The target is a transporter substrate-binding domain-containing protein from Aeromonas veronii, or possibly one domain of it. The site spans several helices, a short strand and nearby loops, and the binder is a 68-residue miniprotein.

Target sequence: MLTTLKAAGHPDLRVSYQPWPRGLKNIELGNAIAAFPFTWTNERSNTLLFSTPIAFDIQSWYTTPDKKGLESPPWQQKTACVPKGWFSDAIERVTIEQKLIVRTTNRLNQCVELLKKGKVDLVPINDTSKKNLSEEDNAALYRLSLFRQNVTFYLVTARNEEGKMFIRDFNKEWMTPAN

Starting binder: MSEEERKLIKRIVKLLARLLKKYPDVFIKIRYDGNVWLVIRASEGGLEFSEDFPEDLKKAFKEGWEEQ

Predicted complex (target, then binder):
Amino acid sequence: MLTTLKAAGHPDLRVSYQPWPRGLKNIELGNAIAAFPFTWTNERSNTLLFSTPIAFDIQSWYTTPDKKGLESPPWQQKTACVPKGWFSDAIERVTIEQKLIVRTTNRLNQCVELLKKGKVDLVPINDTSKKNLSEEDNAALYRLSLFRQNVTFYLVTARNEEGKMFIRDFNKEWMTPAN
Amino acid sequence: MSEEERKLIKRIVKLLARLLKKYPDVFIKIRYDGNVWLVIRASEGGLEFSEDFPEDLKKAFKEGWEEQ
């Protein structure tokens, strides 16, 4: 656990750069009026208001070049590695429909290391996140054509009167061409 | 980070800086994972980053904040 090691006072442990934007499965705004970036989910929509889209991305599934056979479904009993907090409705749907075994890590680069070692078969990666991987990690990836998904990111607020006013003002300013 | 990502962050932050003038008593919080977070406040003059906040992102947020 990265947090436990950092708490033990070992500052030479590197915290890998995490791609932005990222969604959290559960968010507590506390006294905050808003937060970003977030993907839309049914669960989140019950408790949060969502702005107009603020960013777009594309998520593809990746393996290693020696596993190009994964272009042919089904992926039954193959293992997917998904970094903690990266699940979306689209990723979850693929894991369920393809009957994938899911493993979780704290960081994307840890999933890529497991993939390179043959410990997992598949990793879902956003284009933005892939650009932040090292040249070595990128060279190890083979992009699969199946289940490619558009990803939309939003600003969110709590479902209260102040949040409604803030998101309305945000949307108005965001959609103004001069900004 | 990519140039597109930097431009997006700068655009968002500039807009939020203007908007928070209308909401001086509140703040915006951004969380990436556990201990990586940012708080944006108008009433206290700026940005507060967690200790582990990525440097590339921090620079982009600061640039956007300063360009308002």

Every structure here, and every gain, loss or tie, is computed rather than measured. Each candidate makes replacements in the working design, the best binder so far, and is compared with it.

## Candidate 1: I28V

Binder Ile28, in the first strand, rests on target Ala34 and Phe36. Is I28V predicted to make a stronger or weaker binder? Stronger, and it becomes the working design.

Valine keeps both contacts, while the binder shifts and its Lys29 and Arg31 gain backbone hydrogen bonds to target Phe36. The smaller side chain may let the two strands pair more fully.

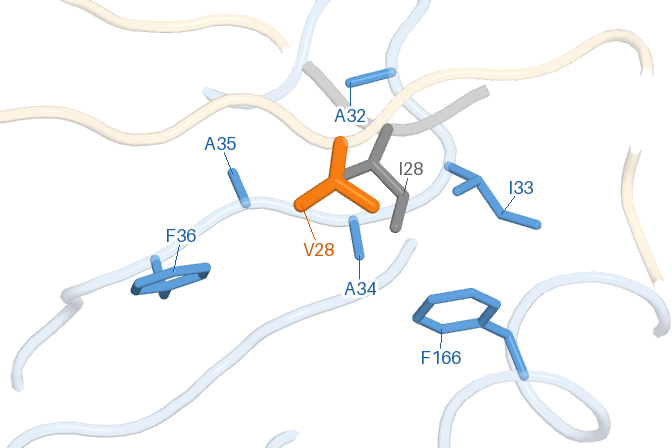
I28V, with the old side chain gray, the new one orange, and target residues including Ala34 and Phe36 blue. Each close-up shows one of several predicted models, with close polar atoms joined by dashes; the text follows the consensus of the predictions, so the two can differ.

## Candidate 2: I12E, L16M, L20M

In the binder's first helix, Ile12 lies against target Phe36 and Trp174, Leu16 meets Phe36 and Phe170, and Leu20 grazes Phe166. In deciding what to keep, should we expect worse binding from these replacements? Yes, far worse.

No reliable binding arrangement emerges. Glutamate's charge among aromatic rings is a plausible cause, though the methionines may contribute.

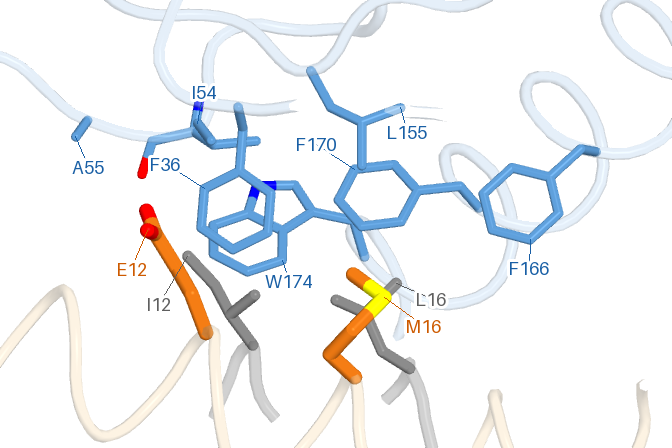
I12E and L16M, overlaid on the working design's pose, near target Phe36, Phe170 and Trp174.

## Candidate 3: R11I, D52N

Binder Arg11 leans on target Trp174 and hydrogen-bonds to its backbone, while the binder's loop residue Asp52 only brushes target Arg107. Does this pair weaken or strengthen the predicted association? It weakens it greatly.

The binder finds no convincing placement. Isoleucine cannot supply arginine's hydrogen bond, which may matter, but D52N is not tested separately.

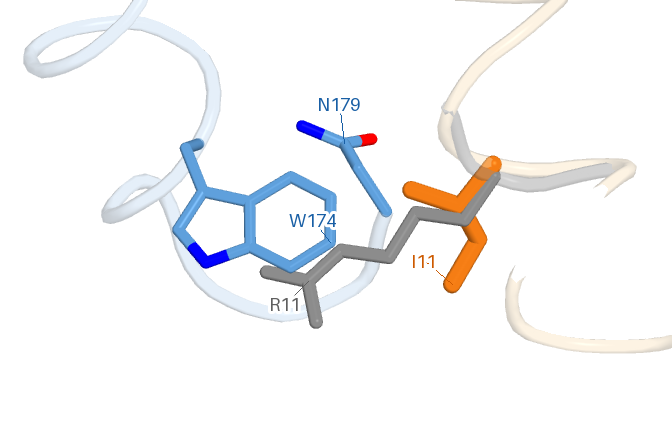
R11I, overlaid on the working design's pose, beside target Trp174 and Asn179.

## Candidate 4: D33F

Asp33, in a binder loop, forms a salt bridge with target Arg107. Is the binder expected to bind better with D33F? No, worse.

Phenylalanine makes no lasting contact, and the binder moves. Its Glu4 gains a salt bridge to target Lys131, which apparently does not make up for the lost charge pair.

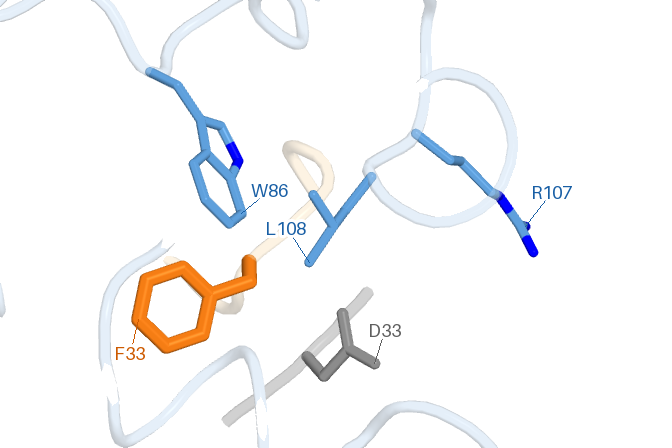
D33F near target Trp86, Arg107 and Leu108.

## Candidate 5: L20F, Y23D

Binder Leu20 hardly reaches target Phe166. Just past the helix, binder Tyr23 nestles against target Ile33 and Phe166, hydrogen-bonding to Asp169 and the Phe166 backbone. Is this candidate a stronger or weaker binder in prediction? Much weaker.

Its position on the target becomes uncertain. Aspartate removes the ring and could repel target Asp169, although the bulkier residue at 20 may also interfere.

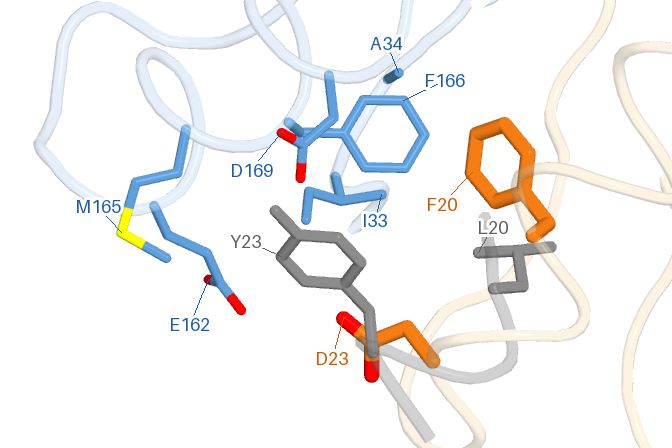
L20F and Y23D, overlaid on the working design's pose, with target Ile33, Phe166 and Asp169.

## Candidate 6: E5F, Y23H, D52Q

Binder Glu5, early in the helix, skims target Thr128 and Asn132, and Asp52 skims Arg107. Binder Tyr23 contacts target Ile33, Phe166 and Asp169. Should we expect this candidate to bind worse than the working design? Yes, by a wide margin.

In a shifted complex, binder Phe5 has no steady partner, Gln52 grazes target Tyr17, and His23 retains only target Phe166. Losing tyrosine's reach and hydrogen bonds probably hurts, though three changes share the result.

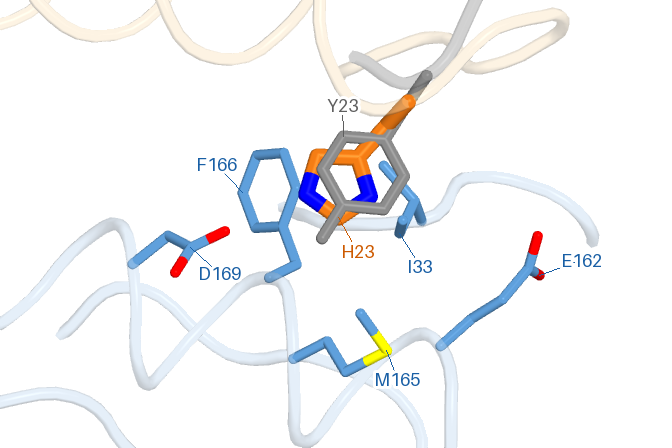
Y23H, with the earlier binder overlaid on the new pose, near target Ile33, Phe166 and Asp169.

## Candidate 7: K29D, R31N

Binder Lys29 pairs through its backbone with target Ala34 and Phe36. Binder Arg31 also pairs with Phe36, and sits near the like-charged target Arg44. Do these replacements weaken or strengthen the modelled association? They weaken it.

The backbone bonds survive, and binder Asp29 adds contacts with target Gly23 and Asn26. However, the binder shifts, its Leu16 leaving target Phe170 and its Val28 leaving Ala34. Lost hydrophobic packing may outweigh the gains, but the contacts do not settle it.

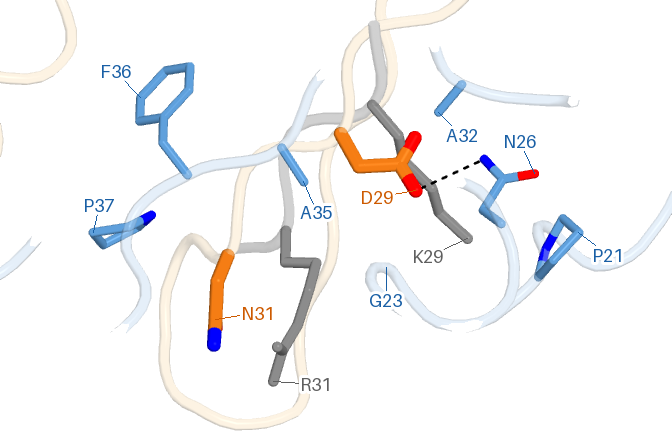
K29D and R31N, with the earlier binder overlaid on the new pose, near target Gly23, Asn26 and Phe36.

## Candidate 8: L16K

The binder's helical Leu16 sits against target Phe36 and Phe170. Does predicted binding improve with L16K? No, it is far worse.

No dependable complex is modelled. This lone replacement suggests that the aromatic patch cannot accommodate a buried positive charge.

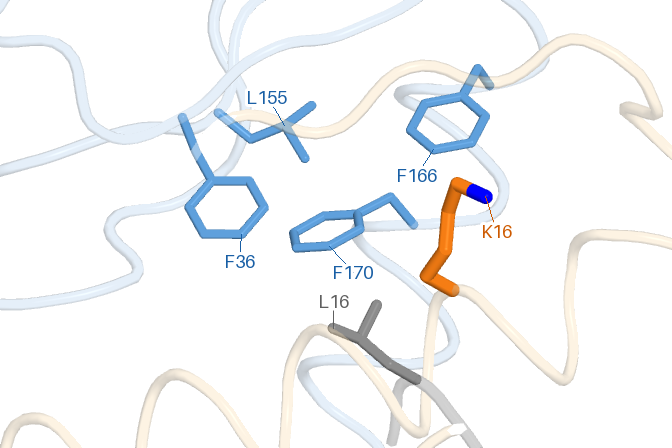
L16K among target Phe36, Leu155, Phe166 and Phe170.

## Candidate 9: S2H, L20P, R31Q

Binder Ser2 and Leu20 lightly touch target Lys131 and Phe166, respectively. Binder Arg31 bonds to the target's Phe36 backbone, close to Arg44. Should this trio give a stronger or weaker binder? A much weaker one, by prediction.

The binder has no clear docking position. Proline disrupts helical hydrogen bonding, making L20P the likeliest cause, though its effect is not isolated.

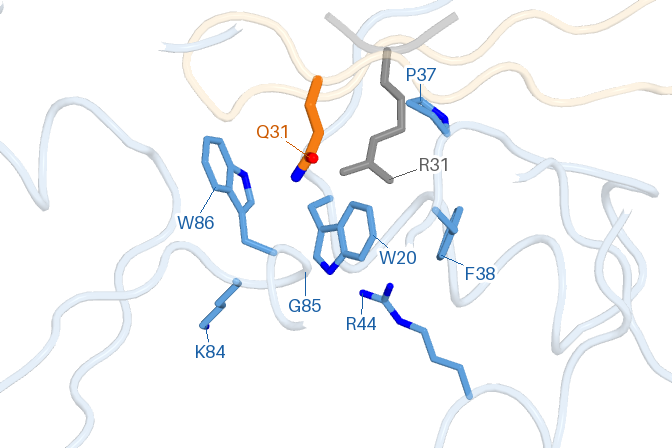
R31Q near target Phe38, Arg44 and Gly85.

## Candidate 10: R11M

Binder Arg11 both lies along target Trp174 and bonds to its backbone. Before choosing what to keep, should we expect R11M to bind worse? Yes, far worse.

Methionine holds no consistent contact. The binder slips, its Leu8 leaving target Trp174 and its Tyr23 and Phe27 losing contacts with Ile33. As with R11I, a nonpolar side chain removes a hydrogen bond that probably anchors the helix.

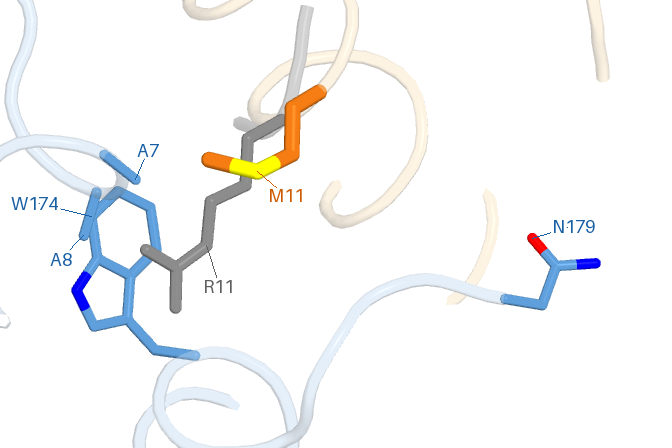
R11M near target Trp174 and Asn179.

## Candidate 11: K29I, R31Q

Binder Lys29 and Arg31 join the target's Ala34–Phe36 strand through their backbones, with Arg31 near target Arg44. Does this combination weaken or strengthen the computed association? It strengthens it, and both replacements enter the working design.

The pose adjusts but the pairing remains, and binder Ile29 now fits against target Pro11, Ala32 and Ala35. Isoleucine suits strands and nonpolar surfaces, while glutamine removes a likely repulsion. Either may help, although losing that charge was not enough in earlier combinations.

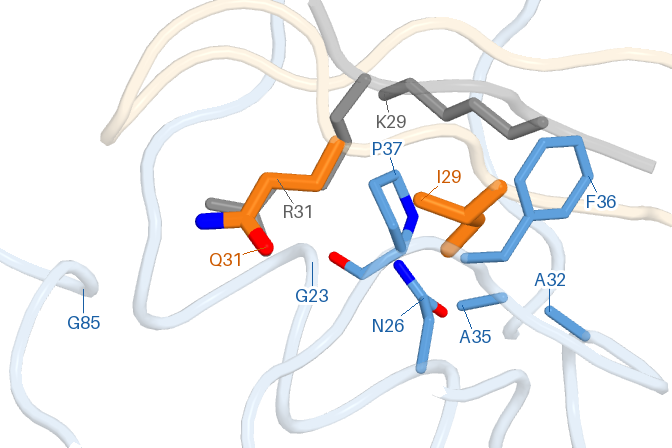
K29I and R31Q with target Ala32, Ala35, Phe36 and Gly85.

## Candidate 12: I30S

On the same binder strand, Ile30 presses against target Phe36. Is binding predicted to be better with I30S? No, worse.

Serine makes a backbone hydrogen bond to Phe36 but loses the packing. The binder shifts, and its Phe27 leaves target His10 and Pro11. A small polar side chain probably covers the Phe36 ring poorly.

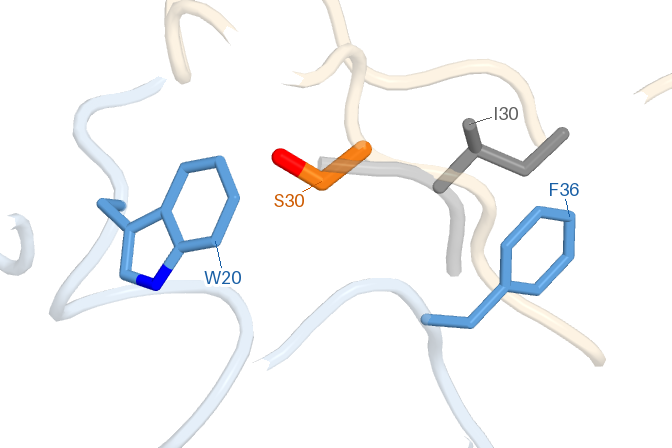
I30S beside target Trp20 and Phe36.

## Candidate 13: S2T, L15V, I30M

Binder Ser2 brushes target Thr128 and Lys131, the helical Leu15 rests on Glu173 and Trp174, and Ile30 meets Phe36. Is this candidate expected to be a stronger or weaker binder? Stronger, so all three replacements join the working design.

Binder Thr2 settles against target Lys131, Val15 adds Phe170 to its partners, and Met30 keeps Phe36. The helix may fit more snugly, but no single replacement can claim the gain.

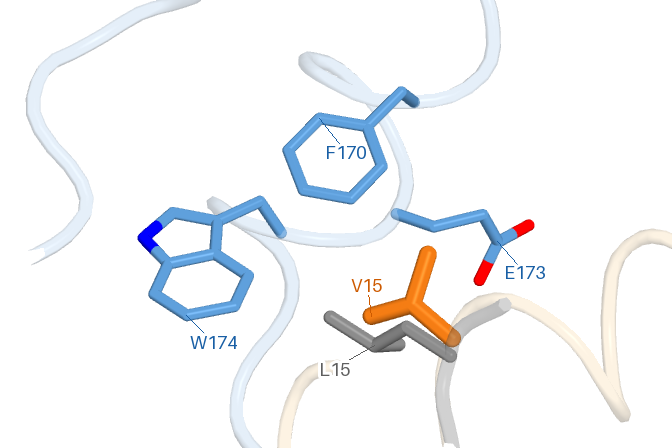
L15V with target Phe170, Glu173 and Trp174.

## Candidate 14: W37F, F61V

Trp37, in the binder's second strand, contacts target Gln18, Trp20, Gly23 and Phe38. Phe61, in its second helix, touches target Phe36. Should we expect these replacements to bind worse than the working design? Yes, worse.

Binder Phe37 gains target Pro19 and a backbone bond to Ser16 but loses Gly23 and Phe38, while Val61 has no stable target contact. Both side chains shrink, so reduced coverage of the target's rings is a plausible explanation.

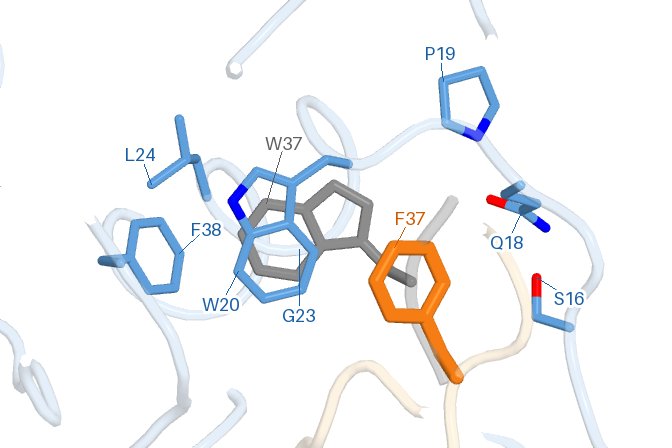
W37F among target Gln18, Pro19, Trp20, Gly23 and Phe38.

## Candidate 15: M30Y, V36I

Binder Met30 lies on target Phe36, and Val36, in the second strand, touches target Tyr17 and Arg107. Does this pair weaken or strengthen the predicted association? Neither, so the working design stays.

Binder Tyr30 keeps target Phe36 and adds Pro37, while Ile36 keeps Tyr17 but loses Arg107. Gains and losses may simply cancel.

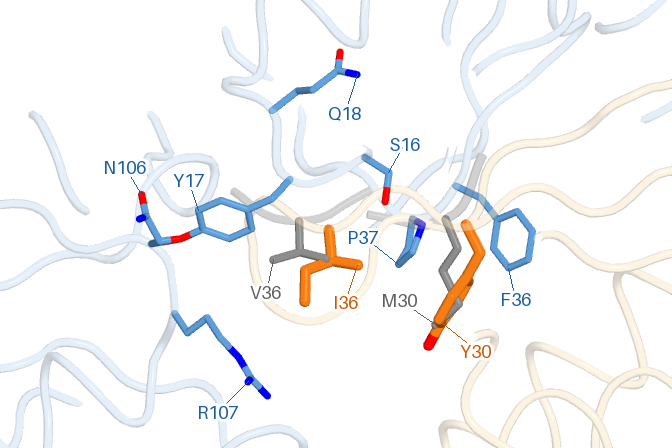
M30Y and V36I with target Tyr17, Phe36, Pro37 and Arg107.

## What the predictions favor

Candidate 13 is the best overall, carrying S2T, L15V, I28V, K29I, I30M and R31Q. It is predicted to bind far better than the starting design, with a confidently modelled interface.

Final binder: MTEEERKLIKRIVKVLARLLKKYPDVFVIMQYDGNVWLVIRASEGGLEFSEDFPEDLKKAFKEGWEEQ

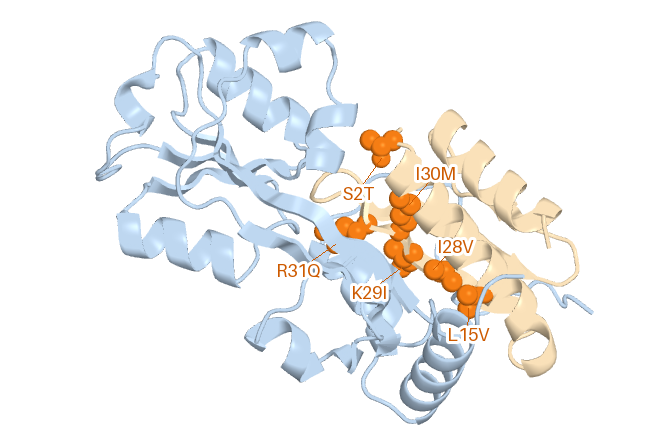
The final complex, with the target pale blue, the binder pale orange and side chains that differ from the start as orange spheres.

The predictions favor a binder strand that pairs with target Ile33 through Phe36. Along it they prefer a compact valine at binder position 28 and a sizeable hydrophobic side chain at 30. Isoleucine at 29 and glutamine at 31 do well together.

The first helix should present nonpolar side chains at 12, 15 and 16 toward the target's aromatic patch of Phe36, Phe170 and Trp174. Single replacements support keeping binder Arg11 for the target's Trp174 backbone and binder Asp33 for target Arg107. Combined replacements, less conclusively, support keeping binder Tyr23, Trp37 and Phe61.

The predictions disfavor a charge at binder position 16, nonpolar replacements at 11 or 33, and serine at 30. A charge at 12 and proline within the helix are probably best avoided too.